User: The target is a VanZ family protein from Pontibacterium: MPFQLRLRQLPFYCLLFIVTYLSTMPSVETPGVDLSDKVLHFLAYFGVTGAAYFGFPKASWRLAVFVILWGIGIELVQWQLPTRMFELLDILANSLGCLAGWQLMKGLRHLYQRIIA

The starting design is a 64-residue minibinder: PFDSLPPDEQKILLFMVSYVKYFLKFFLPLYFDRQYRAARKAGDPELAYRIAIAKKEAERFLDQ

Computed backbone of the complex, before any changes:
Amino acid sequence: MPFQLRLRQLPFYCLLFIVTYLSTMPSVETPGVDLSDKVLHFLAYFGVTGAAYFGFPKASWRLAVFVILWGIGIELVQWQLPTRMFELLDILANSLGCLAGWQLMKGLRHLYQRIIA
Amino acid sequence: PFDSLPPDEQKILLFMVSYVKYFLKFFLPLYFDRQYRAARKAGDPELAYRIAIAKKEAERFLDQ
Repeated sequence: MPFQLRLRQLPFYCLLFIVTYLSTMPSVETPGVDLSDKVLHFLAYFGVTGAAYFGFPKASWRLAVFVILWGIGIELVQWQLPTRMFELLDILANSLGCLAGWQLMKGLRHLYQRIIA
Repeated sequence: PFDSLPPDEQKILLFMVSYVKYFLKFFLPLYFDRQYRAARKAGDPELAYRIAIAKKEAERFLDQ
């Protein structure tokens, strides 16, 4: 897949790599809902999506969908790991983080355009 | 060199570095704390110790 590699895209690739690496590391899972774990999922995808829209400033909603699908793919990989479990709440947390990051970047772009107008 | 770049490019580079740095400064301690608690609950104090060391090293690196 050809990318127009720009320096602005590096934070997205860096954070995506880090989040993916940490998400696939072996980990001891505790039973039940862990709120701190859901906060981590939200923050991870919030940060990644913010970097994504910084690096691809003309991207549409399709970039947010890509990031959400990435999160679903990571959950499927985690289901295959003996120390990790598939959790629908993780997908929800990832998706909410992504949507929040997307909306923040839309808001920041709108504010920036008003300032330079 | 950085100082020879146009001012707009200087601002972009500073933002890029700041974004990654401050995200990791907030995210990594929370990640390591969660992993530390999980290791303690599993009864693995050696893993918990290694996680605590990794957290301190990450914090030191990011405070540069």

Where does it sit?

Expert: All structures and binding outcomes here are computed estimates, not measurements. One long binder helix lies across a mostly hydrophobic, helical surface, which includes target L7, P11, L15, I18, L22, L40, L43, A44, G47, A51 and F54. Further along, it meets a more polar region around target S27, V28, S36 and D37.

User: What does F27Y/Y31N do in the first round?

Expert: Predicted binding is far weaker, so the start remains the running best. Binder F27 originally packs against target L40 and A44, while binder Y31 rests on target L22 and hydrogen-bonds to its backbone. The variant cannot be placed reliably, and this round alone cannot separate the substitutions.

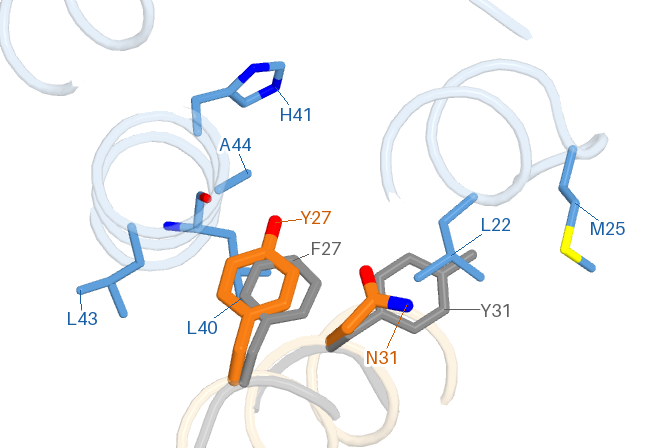
F27Y/Y31N is laid onto the earlier pose near target L22, L40 and A44, with old side chains gray, new ones orange and target residues blue. Only one of the repeated predictions is pictured each time, with dashes for its possible hydrogen bonds; the description keeps to bonds found in a majority of the models.

User: And F15M/Y31E?

Expert: It scores below the start, again with an uncertain placement. The substitutions remove the binder rings that cover target F54 and L22. Glutamate seems a poor partner for a leucine, but either change could be responsible.

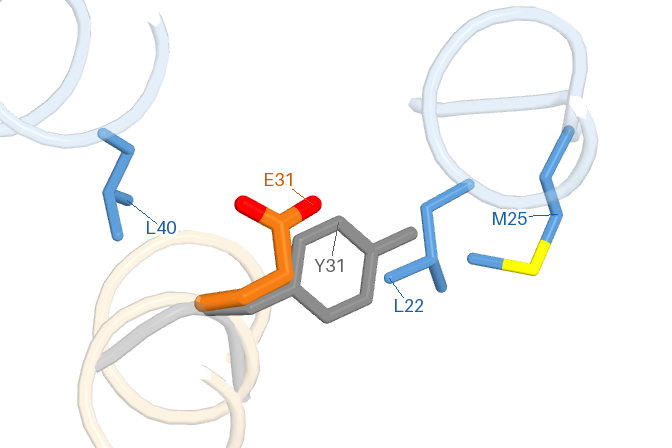
Y31E is shown with target L22, M25 and L40.

User: What about F27Y alone?

Expert: Predicted binding is stronger, and this becomes the running best. Tyrosine keeps the packing on target L40 and A44 and adds L22 and L43. No hydrogen bond appears for its hydroxyl, so a fuller fit is the likely benefit. This also points to Y31N as the trouble in the first round.

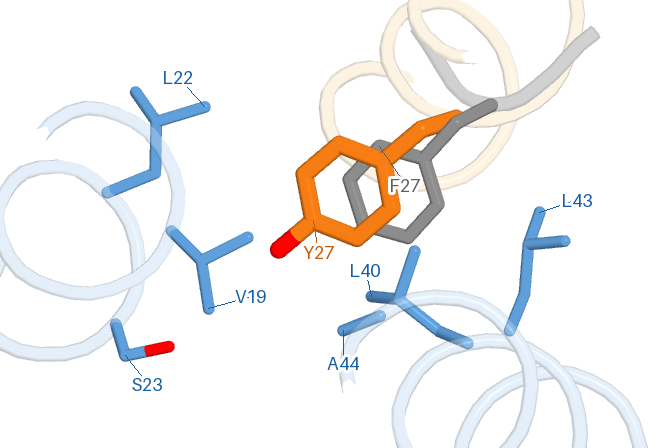
F27Y is shown among target L22, L40, L43 and A44.

User: How does F26L/R34K compare?

Expert: It scores level with the running best and is not kept. Binder position 26 only grazes target L43 either way. At binder position 34, lysine keeps the salt bridge to target D37 and the packing on L40, but loses arginine's links to S27 and E29. Those links appear dispensable here.

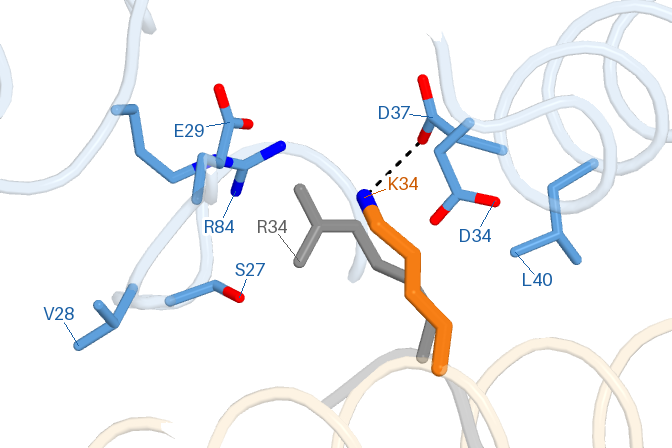
R34K is shown with target S27, E29, D37 and L40.

User: What happens with I12M/Y27D?

Expert: This pair scores far below the running best, and no dependable pose emerges. Binder I12 had touched target Q4, and binder Y27 had filled the patch of target L22, L40, L43 and A44. A short, charged aspartate on that greasy patch is the likelier culprit, though it is not isolated.

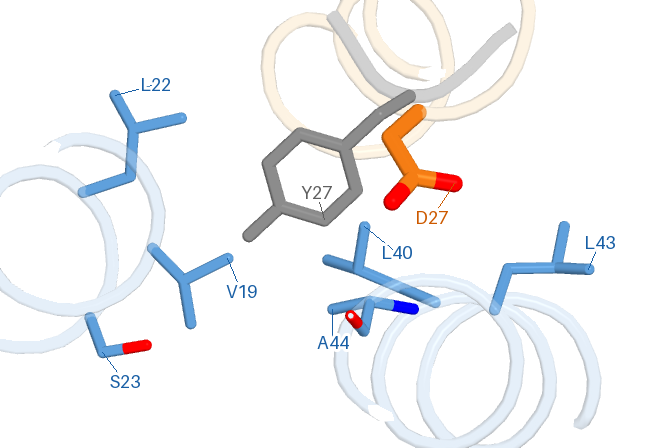
Y27D is shown with target L22, L40, L43 and A44.

User: And Y27R?

Expert: Predicted binding is much weaker. Arginine packs on target L22 and L40 and hydrogen-bonds to the L22 backbone, but it gives up L43 and A44 and brings its positive charge near target R84. The binder shifts, and its F15 leaves target F54. A new hydrogen bond apparently cannot make up for the lost ring and the added charge.

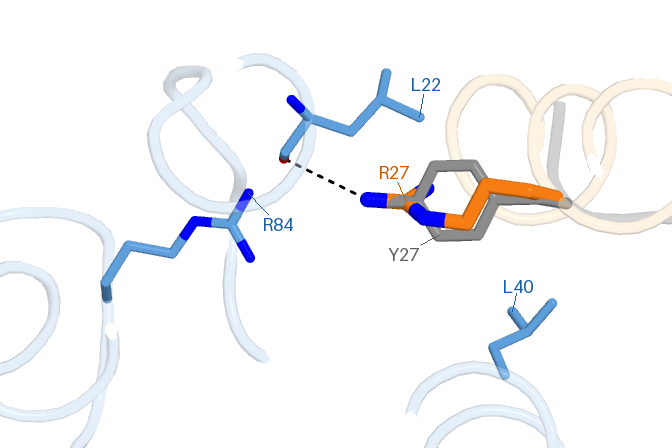
Y27R is shown near target L22, L40 and R84, with the old binder laid onto the new pose.

User: What does I12T do?

Expert: Predicted binding is essentially unchanged, so the F27Y design stays. The smaller, polar threonine touches target R8 where isoleucine touched Q4, seemingly an even trade.

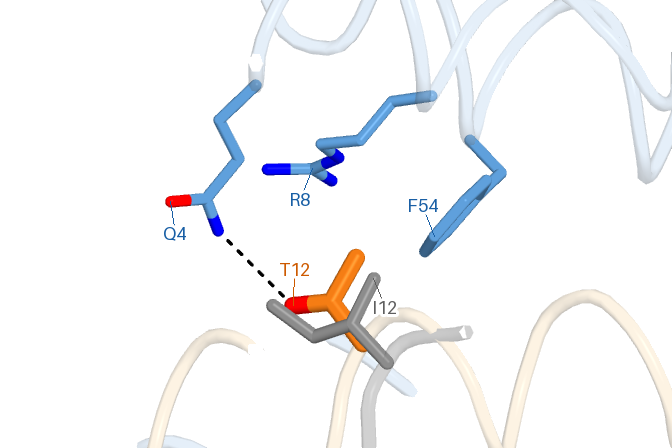
I12T is shown with target Q4 and R8.

User: How does F23Y fare?

Expert: It scores below the running best. Binder F23 packs against target L15, V19, L43, A44 and G47. Tyrosine gains packing on target L40 and a hydrogen bond to its backbone, but leaves L15, V19 and G47, while binder Y27 loses target L43. The hydroxyl probably draws the ring out of a snug hydrophobic seat.

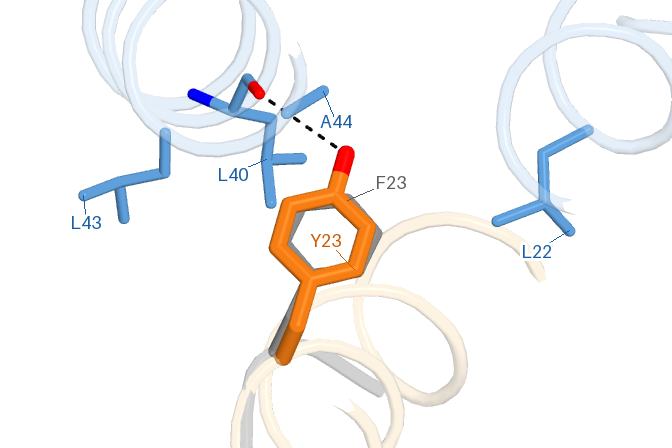
F23Y is shown near target L40, L43 and A44, with the old binder laid onto the new pose.

User: And L24M/A38V?

Expert: Predicted binding is weaker. Binder M24 touches target I18 as leucine did, and binder V38 packs on target V28, which alanine only brushed. However, binder Q35 loses its hydrogen bond to target S27. The larger valine may disturb that loop, but the contacts do not settle the cause.

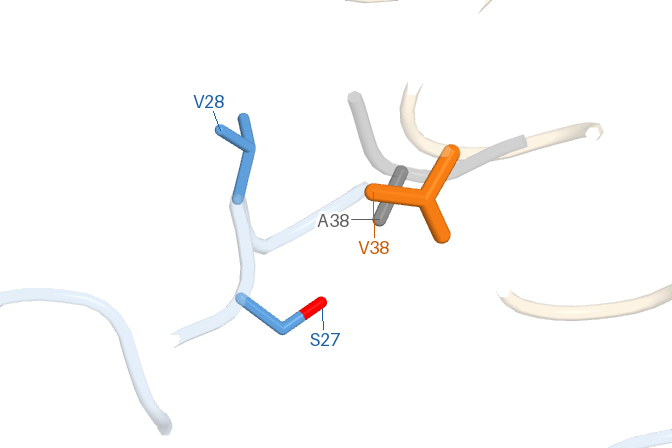
A38V is shown beside target S27 and V28.

User: What about Y31F?

Expert: The two designs score about the same, so Y31 stays. Phenylalanine cannot hydrogen-bond to the target L22 backbone, yet it still packs on L22 and L40 and adds M25. The ring seems to matter more than the hydroxyl, which fits the weaker predictions for the pairs containing Y31N and Y31E.

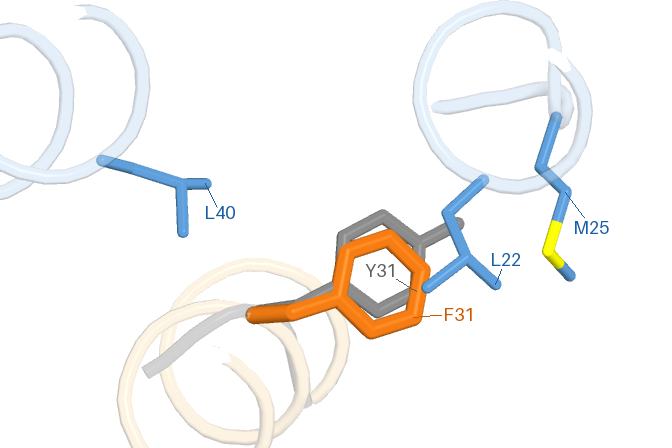
Y31F is shown with target L22, M25 and L40.

User: What does Y19L do?

Expert: It falls below the running best. Binder Y19 lies against target L15, G47, G50 and A51 and hydrogen-bonds to the backbone at G47 and A51. Leucine keeps no consistent contact. Glycine and alanine leave the target's backbone exposed, and tyrosine probably suits this hollow because it has both the reach and a polar tip.

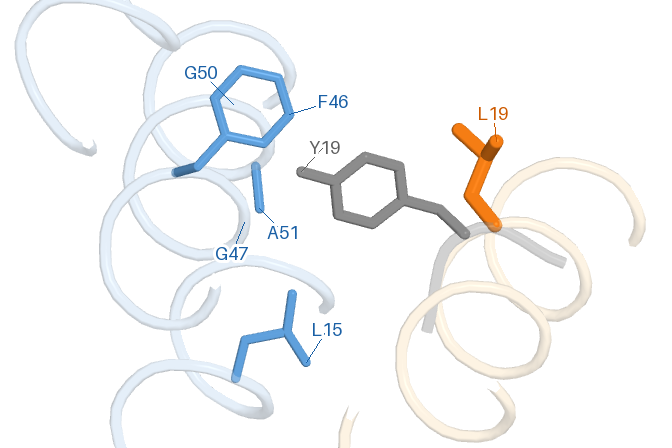
Y19L is shown with target L15, G47, G50 and A51.

User: And M16S?

Expert: Predicted binding is stronger, making this the running best. Methionine spread across target L7, R8, P11 and F54, whereas serine keeps P11 and hydrogen-bonds to the L7 backbone. Binder E9 and I12 now reach target L7, and binder V20 reaches target C14. The smaller side chain may let the helix settle closer.

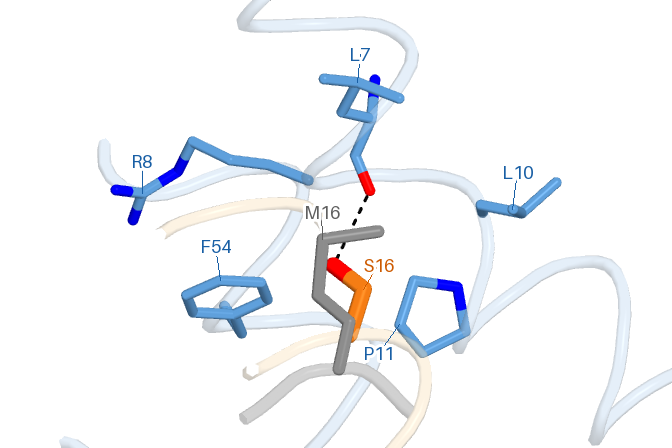
M16S is shown with target L7, R8, P11 and F54.

User: How about D8R/I12T?

Expert: It scores above the running best and takes its place. Binder R8 packs on target Q4, which aspartate hardly reached. Binder T12 keeps isoleucine's contacts with target Q4, L7 and R8 and adds a hydrogen bond to Q4. I12T alone made no difference before M16S, so the gain could come from D8R, from threonine in its new setting, or from both.

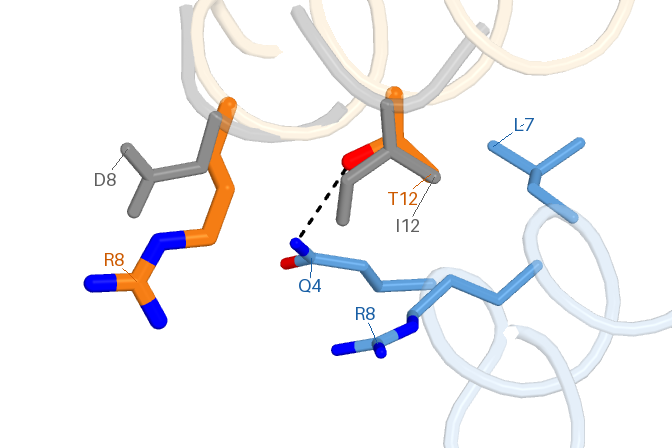
D8R/I12T is shown with target Q4, L7 and R8.

User: What happens with S16M/K41A?

Expert: Predicted binding is far weaker. Methionine regains its old contacts but lacks serine's hydrogen bond to target L7. Binder E9 loses target F3 and L7, and binder R8 moves from target Q4 to I116. Binder K41 only skimmed target T30, and alanine has no lasting contact. Given the earlier M16S result, methionine is the main suspect, though K41A may contribute.

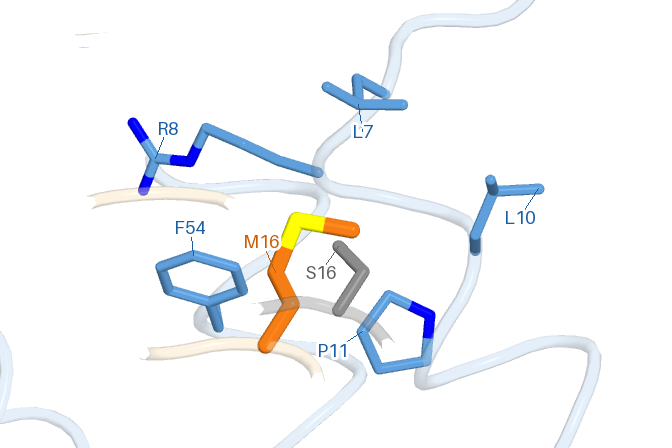
S16M is shown with target L7, R8, P11 and F54.

User: And F15E/F26Y?

Expert: The pair scores below the running best. Binder E15 scarcely meets target F54, where phenylalanine packed, and binder Y26 similarly loosens the contact with target L43. Replacing an aromatic partner with a charge plausibly hurts, but both positions lose packing, so neither can take the blame alone.

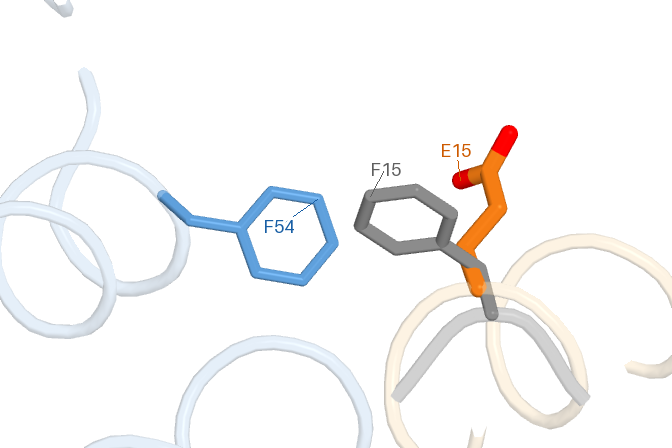
F15E is shown beside target F54.

User: What does E9L/Y27L do?

Expert: It gives weaker predicted binding. Binder L9 keeps target F3 and Q4 but loses L7, and binder L27 keeps target L40 and A44 but loses L43. Leucine may be too small to stand in for the ring at position 27, although E9L could also matter.

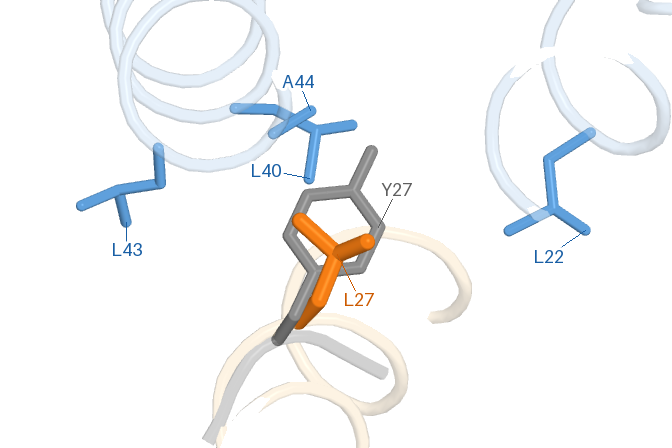
Y27L is shown with target L22, L40, L43 and A44.

User: How does S16G/F23S fare?

Expert: It scores below the running best. Binder G16 loses the hydrogen bond to target L7 and nearly all contact with P11, and glycine tends to destabilize helices. Binder S23 keeps target L15 but not L43 or G47, probably leaving a gap. Either loss could explain the result.

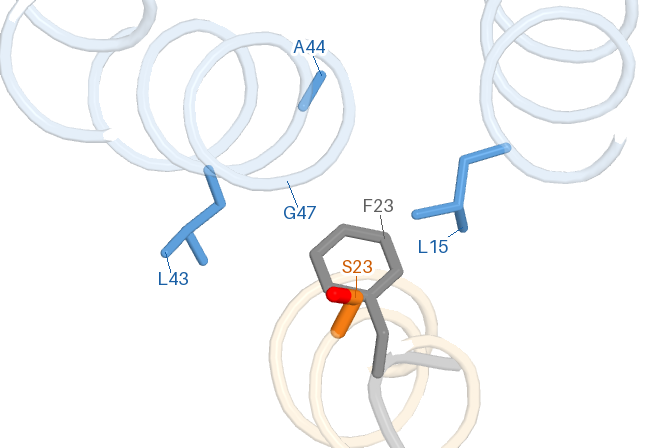
F23S is shown with target L15, L43, A44 and G47.

User: Which design is best overall?

Expert: The one carrying D8R/I12T/M16S/F27Y, which scores far above the start and has a confidently predicted interface.

Its sequence is: PFDSLPPREQKTLLFSVSYVKYFLKFYLPLYFDRQYRAARKAGDPELAYRIAIAKKEAERFLDQ

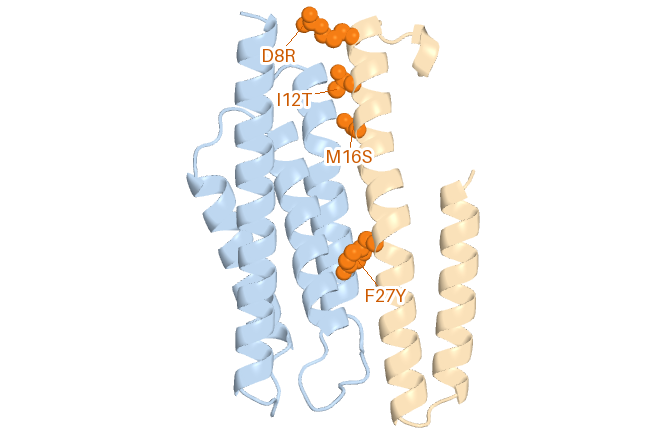
The final complex shows the target in pale blue and the binder in pale orange, with side chains that differ from the start as orange spheres.

User: So what does this target want from a binder?

Expert: The predictions favor a row of aromatic side chains along one helix face. Binder position 19 suits tyrosine, which reaches the backbone at target G47 and A51. Position 23 suits phenylalanine, seated among target L15, L43 and G47. Position 27 does best with tyrosine over target L40, L43 and A44, and position 31 takes either ring against target L22. Keeping binder F15 on target F54 also looks sensible, though it is changed only in pairs.

Near the target's N-terminus, the predictions favor a small serine at binder position 16, hydrogen-bonded to the target L7 backbone, and binder R8 and T12 together beside target Q4. Binder position 34 appears to tolerate either arginine or lysine near the target's acidic residues.

They argue against charge at binder position 27, methionine at 16, leucine at 19 and tyrosine at 23. Paired substitutions also caution against small or charged polar residues in place of the rings. An added hydroxyl or hydrogen bond seems to help only where the surrounding hydrophobic packing holds.